Minibinder designs against Mycoplasma pneumoniae RNA polymerase subunit delta

The target was the HTH HARE-type domain of the probable DNA-directed RNA polymerase subunit delta from Mycoplasma pneumoniae.

Target sequence: LDLISQAKEIAETQFKAEPFSFDAIWKEVVKHFKISKQDEPNLISRFYQDFLEDPNFVYLGERNWKLRDF

Starting binder sequence: SNLEKIKEIIEQVLSIHESAIKLYRLANKKTGSPDIKILLEHAKEIMGIVDIQLKAIDFGENQEEKIEETKKIIMEELLKEAEEVLKEEAQ

Predicted complex (target, then binder):
């Protein structure tokens, strides 16, 4: 499972130039991979850290993000 | 054991918080205007993740109370680190 690669695809195709929250993109990742409620606790923290560190996601403040070069 | 699970959560949280501090410092360098609000916003996101992780642990009796106590301890540590970052930036 490459969760961050899928998050980039989701941002490119669904959010595009629009800001989004971490919660919104996480929910889409969960939906795509059909991640169970049992598995979310095991995956979400690593995903959040990867998301923070990925240069393609830009923090806008007030818990909003955007895709860097859209 | 529950203690080991909580220790793992704390280690992950502190690692994530270090990543958030790096982003905060990059933002400060670019703007020249330190804004601790950014760290507090990331701390809030981290605590949402902690809530999900703690709810997956079976503490048994007084489950909700033990979860909230643990969250309070973790949040206090995150706020302490944020305060130290602010102190360093003021120098």
């Amino acid at each position: 499972l490459d969760l961050i690669s899928q998050a980039k695809e989701i941002a490119e195709t669904q959010f595009k130039a629009e800001p989004f929250s971490f919660d919104a993109i996480w929910k889409e990742v969960v939906k795509h991979f059909k991640i169970s409620k049992q598995d979310e606790p095991n995956l979400i923290s690593r995903f959040y850290q990867d998301f923070l560190e990925d240069p393609n996601f830009v923090y806008l403040g007030e818990r909003n993000w955007k895709l860097r070069d859209f | 054991s529950n203690l080991e699970k909580i220790k793992e959560i704390i280690e992950q949280v502190l690692s994530i918080h270090e990543s958030a501090i790096k982003l905060y410092r990059l933002a400060n360098k670019k703007t020249g205007s330190p804004d601790i609000k950014i760290l507090l916003e990331h701390a809030k996101e981290i605590m949402g993740i902690v809530d999900i992780q703690l709810k997956a642990i079976d503490f048994g009796e007084n489950q909700e109370e033990k979860i909230e106590e643990t969250k309070k301890i973790i949040m206090e540590e995150l706020l302490k680190e944020a305060e130290e970052v602010l102190k360093e930036e003021a120098q």

All structures and binding effects described here were predicted by computation, and none was measured.

Design 1. The binder edits H42M, K44Q and I46V, all in helix 2, gave a poorer predicted binder than the starting sequence. H42 had hydrogen-bonded to target Y48 and rested against target Y59 and W65, whereas methionine only grazed target Y48 and L52. Q44 replaced a like-charge pairing with target R63 by a hydrogen bond, and position 46 stayed marginal. The lost aromatic contacts, along with binder S15's lost bonds to target Q49, may have outweighed that relief.

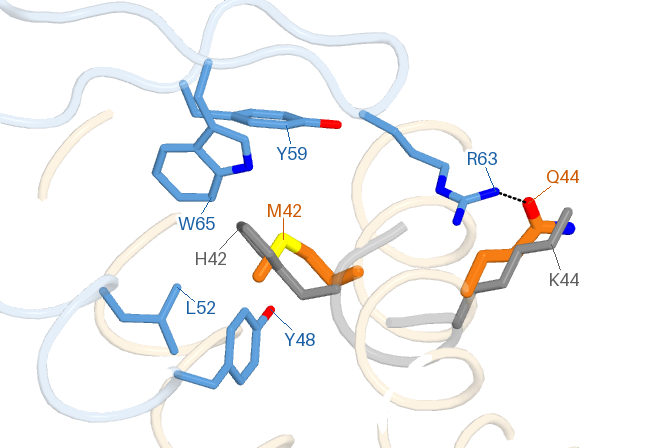
H42M and K44Q near target Y48, Y59, R63 and W65, with old side chains gray, new ones orange and target residues blue. Each close-up shows one of several predicted models, with close polar atoms joined by dashes; the text counts only contacts that most of the models share.

Design 2. With S15Q, E45Y and Q53L, predicted affinity decreased sharply, and no reliable binding geometry emerged. In the parent sequence, S15 had hydrogen-bonded to target Q49, E45 had formed a salt bridge with target R63, and Q53 had bonded to target S45 and the P41 backbone. Disturbing all these polar anchors at once was probably too much.

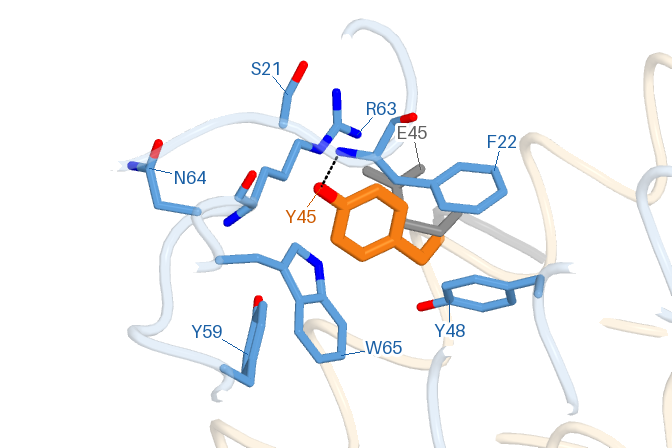
E45Y among target F22, Y48, Y59, R63 and W65.

Design 3. E41Y and I52L, in helix 2, came out far behind in the prediction. Tyrosine lay against target Y59 and E62 but lacked the glutamate's hydrogen bonds to Y59 and the E62 backbone. Binder I38 and H42 also lost touch with target Y59, while position 52 moved from target P41 to I44. Either site could have caused the loss.

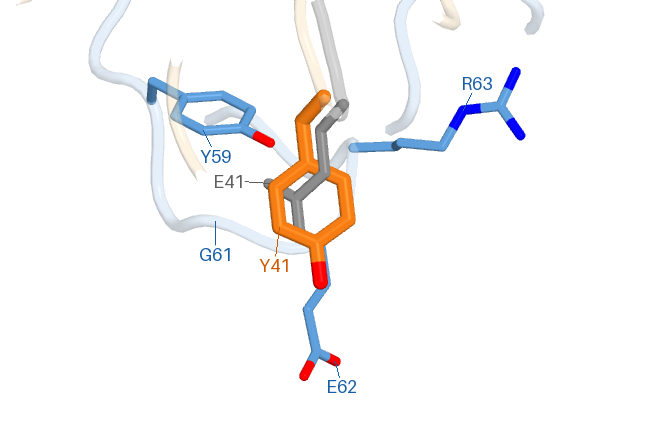
E41Y beside target Y59, G61, E62 and R63.

Design 4. G32N, I52V and A90E were computed to be strongly unfavorable. Neither loop position 32 nor helix 3 position 90 had a lasting target contact. The smaller V52 left target P41 for E40 and I44, and binder E41 lost its bond to the target E62 backbone. As in design 3, replacing I52 may have disturbed the seating of helix 2.

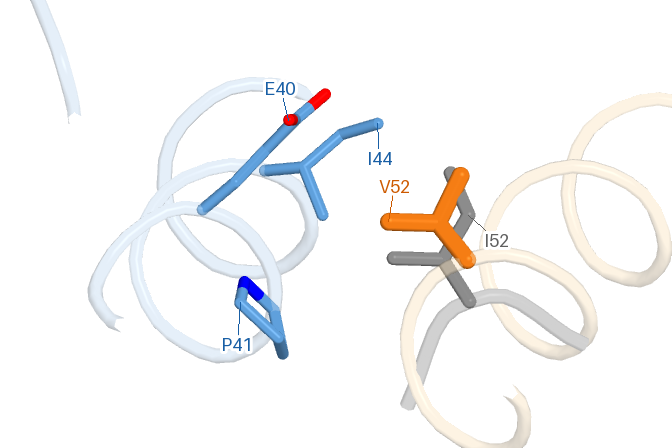
I52V with target E40, P41 and I44.

Design 5. Q12K, S19Q and I36E produced a large predicted loss. In helix 1, K12 touched target S45 without the former hydrogen bond. Q19 kept serine's bonds to target Q49 and E53, but nearby binder S15 lost its own to Q49. Position 36 lay outside the interface, where exchanging a hydrophobic side chain for a charge might have weakened the binder's fold.

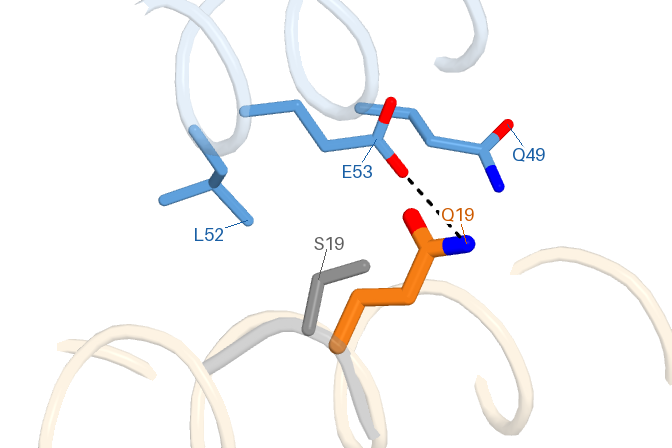
S19Q beside target Q49, L52 and E53.

Design 6. S19R and E41K made a much poorer predicted binder. Both formed salt bridges, R19 with target E53 and K41 with target E62. However, E41's hydrogen bonds disappeared, as did binder K37's bridge to target E62 and binder S15's bonds to target Q49. Complementary charges apparently did not repay the loss of the existing polar network.

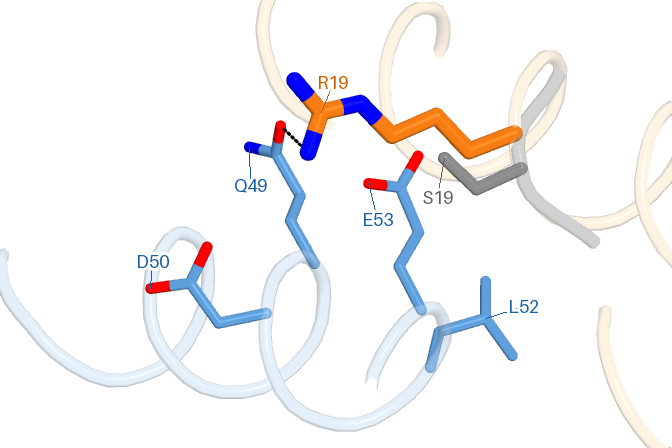
S19R near target Q49, D50, L52 and E53.

Design 7. Predicted affinity decreased steeply with Q12K, L39A and H42K, and the binder could not be placed with confidence. Q12 had bonded to target S45, and H42 had sat among target Y48, Y59 and W65. L39 had no steady target contact, so trimming it may have cost internal packing. The effects could not be separated.

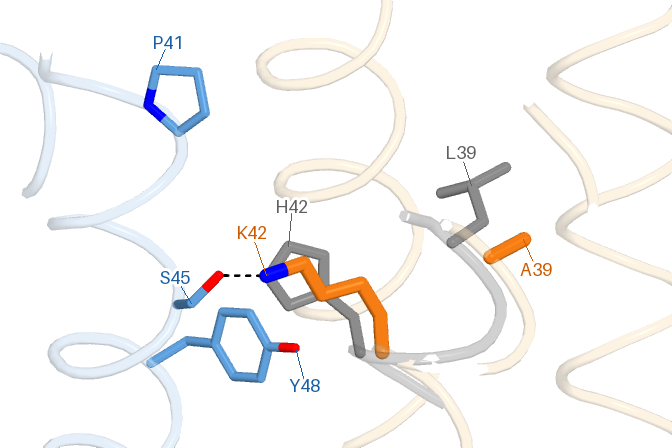
H42K and L39A with target P41, S45 and Y48, the old binder overlaid on the new pose.

Design 8. K7E in helix 1 and A82I in helix 3 came out ahead in the prediction, and this design became the parent sequence. Neither position held a target contact before or after. Elsewhere, binder I46 settled against target Y48, and binder K37 lost its salt bridge to target E62. The contacts did not clearly explain the gain, though an effect on the helical bundle was possible.

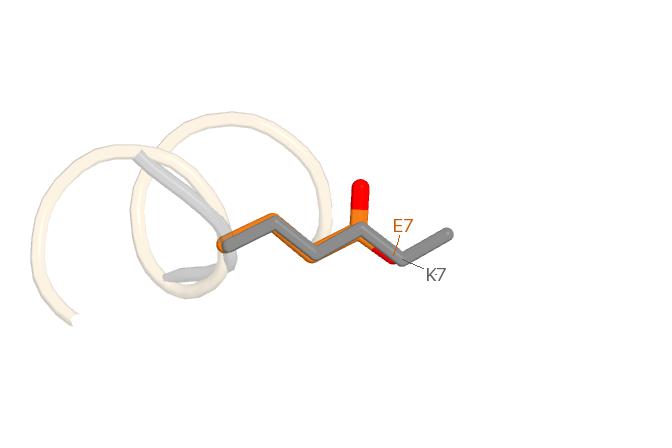
K7E, with no target residue near enough to be drawn.

Design 9. L23I, E41R and I46L brought a large predicted loss against the new parent sequence, leaving no trustworthy pose. L23 had contacted target L52, and I46 target Y48, so altered branching may have spoiled their fit. Arginine also reversed the charge at position 41 and removed the carboxylate that had bonded to target Y59 and the E62 backbone.

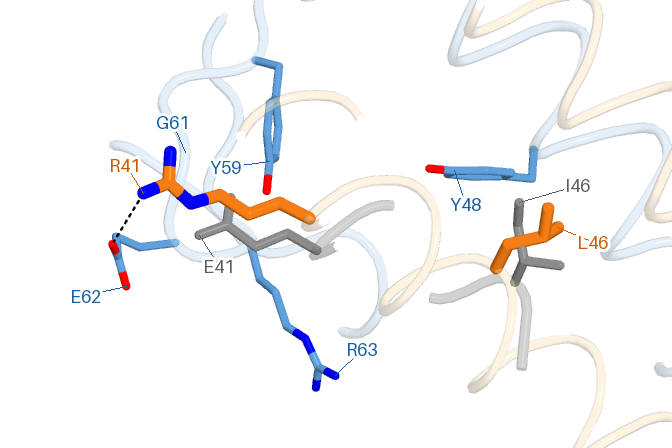
E41R and I46L near target Y48, Y59, E62 and R63.

Design 10. T31V, H42L and E84K were computed to be favorable and were carried forward. Of the three, only position 42 was in steady contact with the target. Leucine kept the packing against target Y59 and W65 but gave up histidine's bond to target Y48. Binder E45 now bonded to target Y48 and W65, losing its salt bridge with R63. A nonpolar residue against the rings, with a neighbor satisfying their polar groups, plausibly suited this patch. Hydrophobicity alone was no guarantee, since methionine had fitted poorly in design 1.

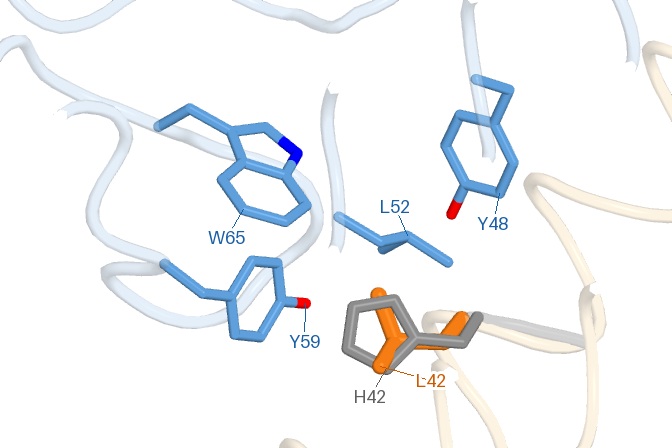
H42L among target Y48, L52, Y59 and W65.

Design 11. I16T, L42K and E45D left predicted affinity about the same and were not kept. T16 gained a hydrogen bond to target Q49 as other helix 1 bonds were lost. The shorter D45 still bonded to target Y48 but traded the W65 bond for a salt bridge with R63. K42 lay against target L52, Y59 and W65, presumably using its hydrocarbon stem, which suggested that lysine here was not the whole problem in design 7.

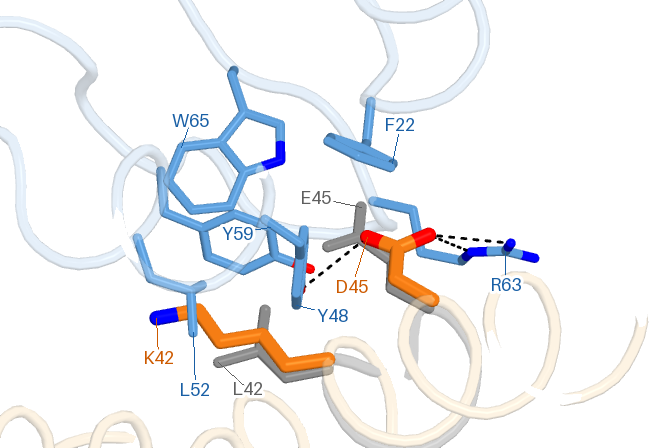
E45D and L42K with target Y48, L52, Y59, R63 and W65.

Design 12. The single edit K44E gave a slight predicted gain and entered the parent sequence. Lysine on helix 2 had rested against target R63, whereas glutamate hardly reached it. With no salt bridge formed, the benefit probably came from removing a positive charge beside the arginine.

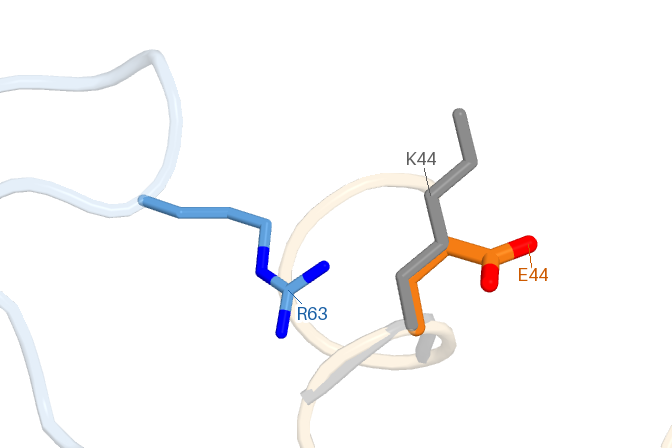
K44E next to target R63.

Design 13. A56G, T70I and E77D came out roughly level in the prediction, so the parent sequence stayed. Without alanine's methyl group, position 56 only brushed target P41, and binder I52 also lost that contact. Binder K37 regained its salt bridge to target E62, perhaps compensating. The two helix 3 edits lay outside the interface.

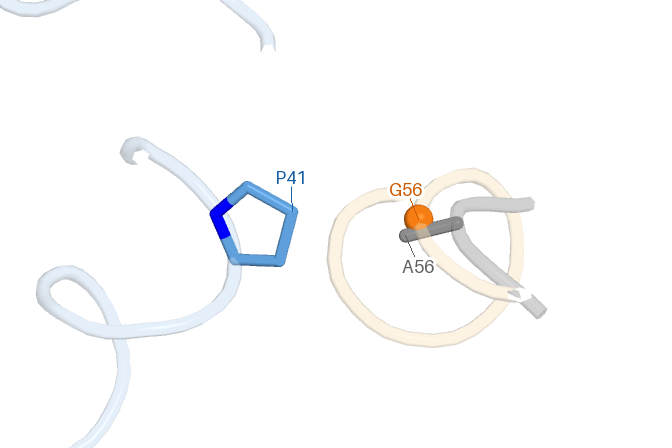
A56G beside target P41.

Design 14. H17K, S19N and Q63R yielded a better predicted binder, which became the parent sequence. The pose shifted: S19 had bonded to target Q49 and E53, but N19 bonded to target S45. Binder Q12 and S15 lost their bonds, while binder K22 reached target Q49 and binder L23 met target S45 and Y48. A later stretch of helix 1 thus took over this surface. Asparagine may have favored the shift, although binder positions 17 and 63, without steady target contacts, could have acted indirectly.

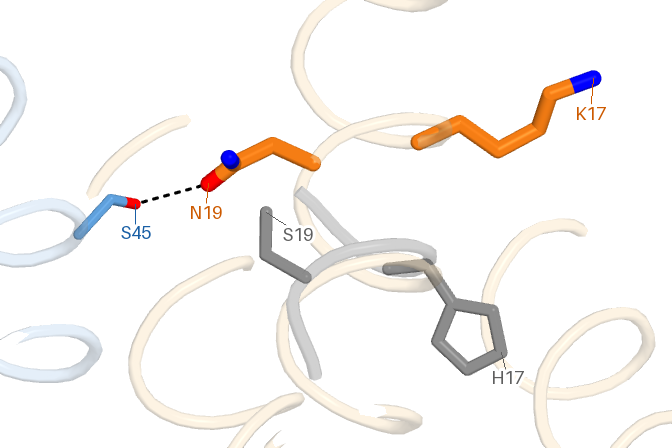
S19N and H17K with target S45, the old binder overlaid on the new pose.

Design 15. E41W, I49Y and I52Y were computed to be highly unfavorable, and no dependable complex was found. E41 had supplied hydrogen bonds to target Y59 and the E62 backbone, I49 had nestled among target F22, I44 and Y48, and I52 had covered target P41. Three bulky rings probably crowded this face of helix 2, besides removing its carboxylate at 41.

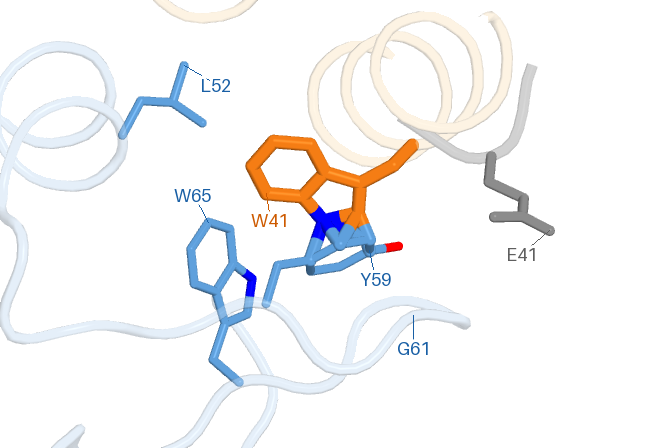
E41W near target L52, Y59, G61 and W65, the old binder overlaid on the new pose.

Design 14 was the best overall, a far better predicted binder than the start, with a confidently modelled interface. It carried K7E, H17K, S19N, T31V, H42L, K44E, Q63R, A82I and E84K.

Final binder sequence: SNLEKIEEIIEQVLSIKENAIKLYRLANKKVGSPDIKILLELAEEIMGIVDIQLKAIDFGENREEKIEETKKIIMEELLKEIEKVLKEEAQ

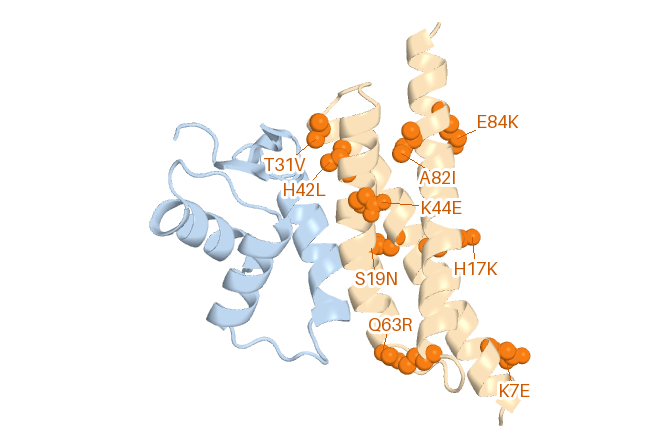
The final complex, with the target pale blue, the binder pale orange and side chains that differ from the start as orange spheres.

The predictions favored a helix 2 that laid aliphatic side chains over the target's rings: I38 and L42 on target Y59, I46 and I49 on target Y48, and I52 and A56 on target P41. Hydrogen-bonding residues lay among them, with E41 reaching target Y59 and the E62 backbone, E45 reaching target Y48 and W65, and Q53 reaching target S45 and the P41 backbone. At position 44, beside target R63, glutamate was slightly preferred to lysine. On helix 1, the favored pose used polar N19 and K22 for target S45 and Q49, nonpolar L23, L26, A27 and V31 for packing, and K30 for the backbone of target L52, D54 and F57.

The predictions argued against replacing binder E41 or I52, adding large aromatics to the contact face of helix 2, or trading established hydrogen bonds for new salt bridges. Those changes always came with other edits, so the cost of each alone remained an inference.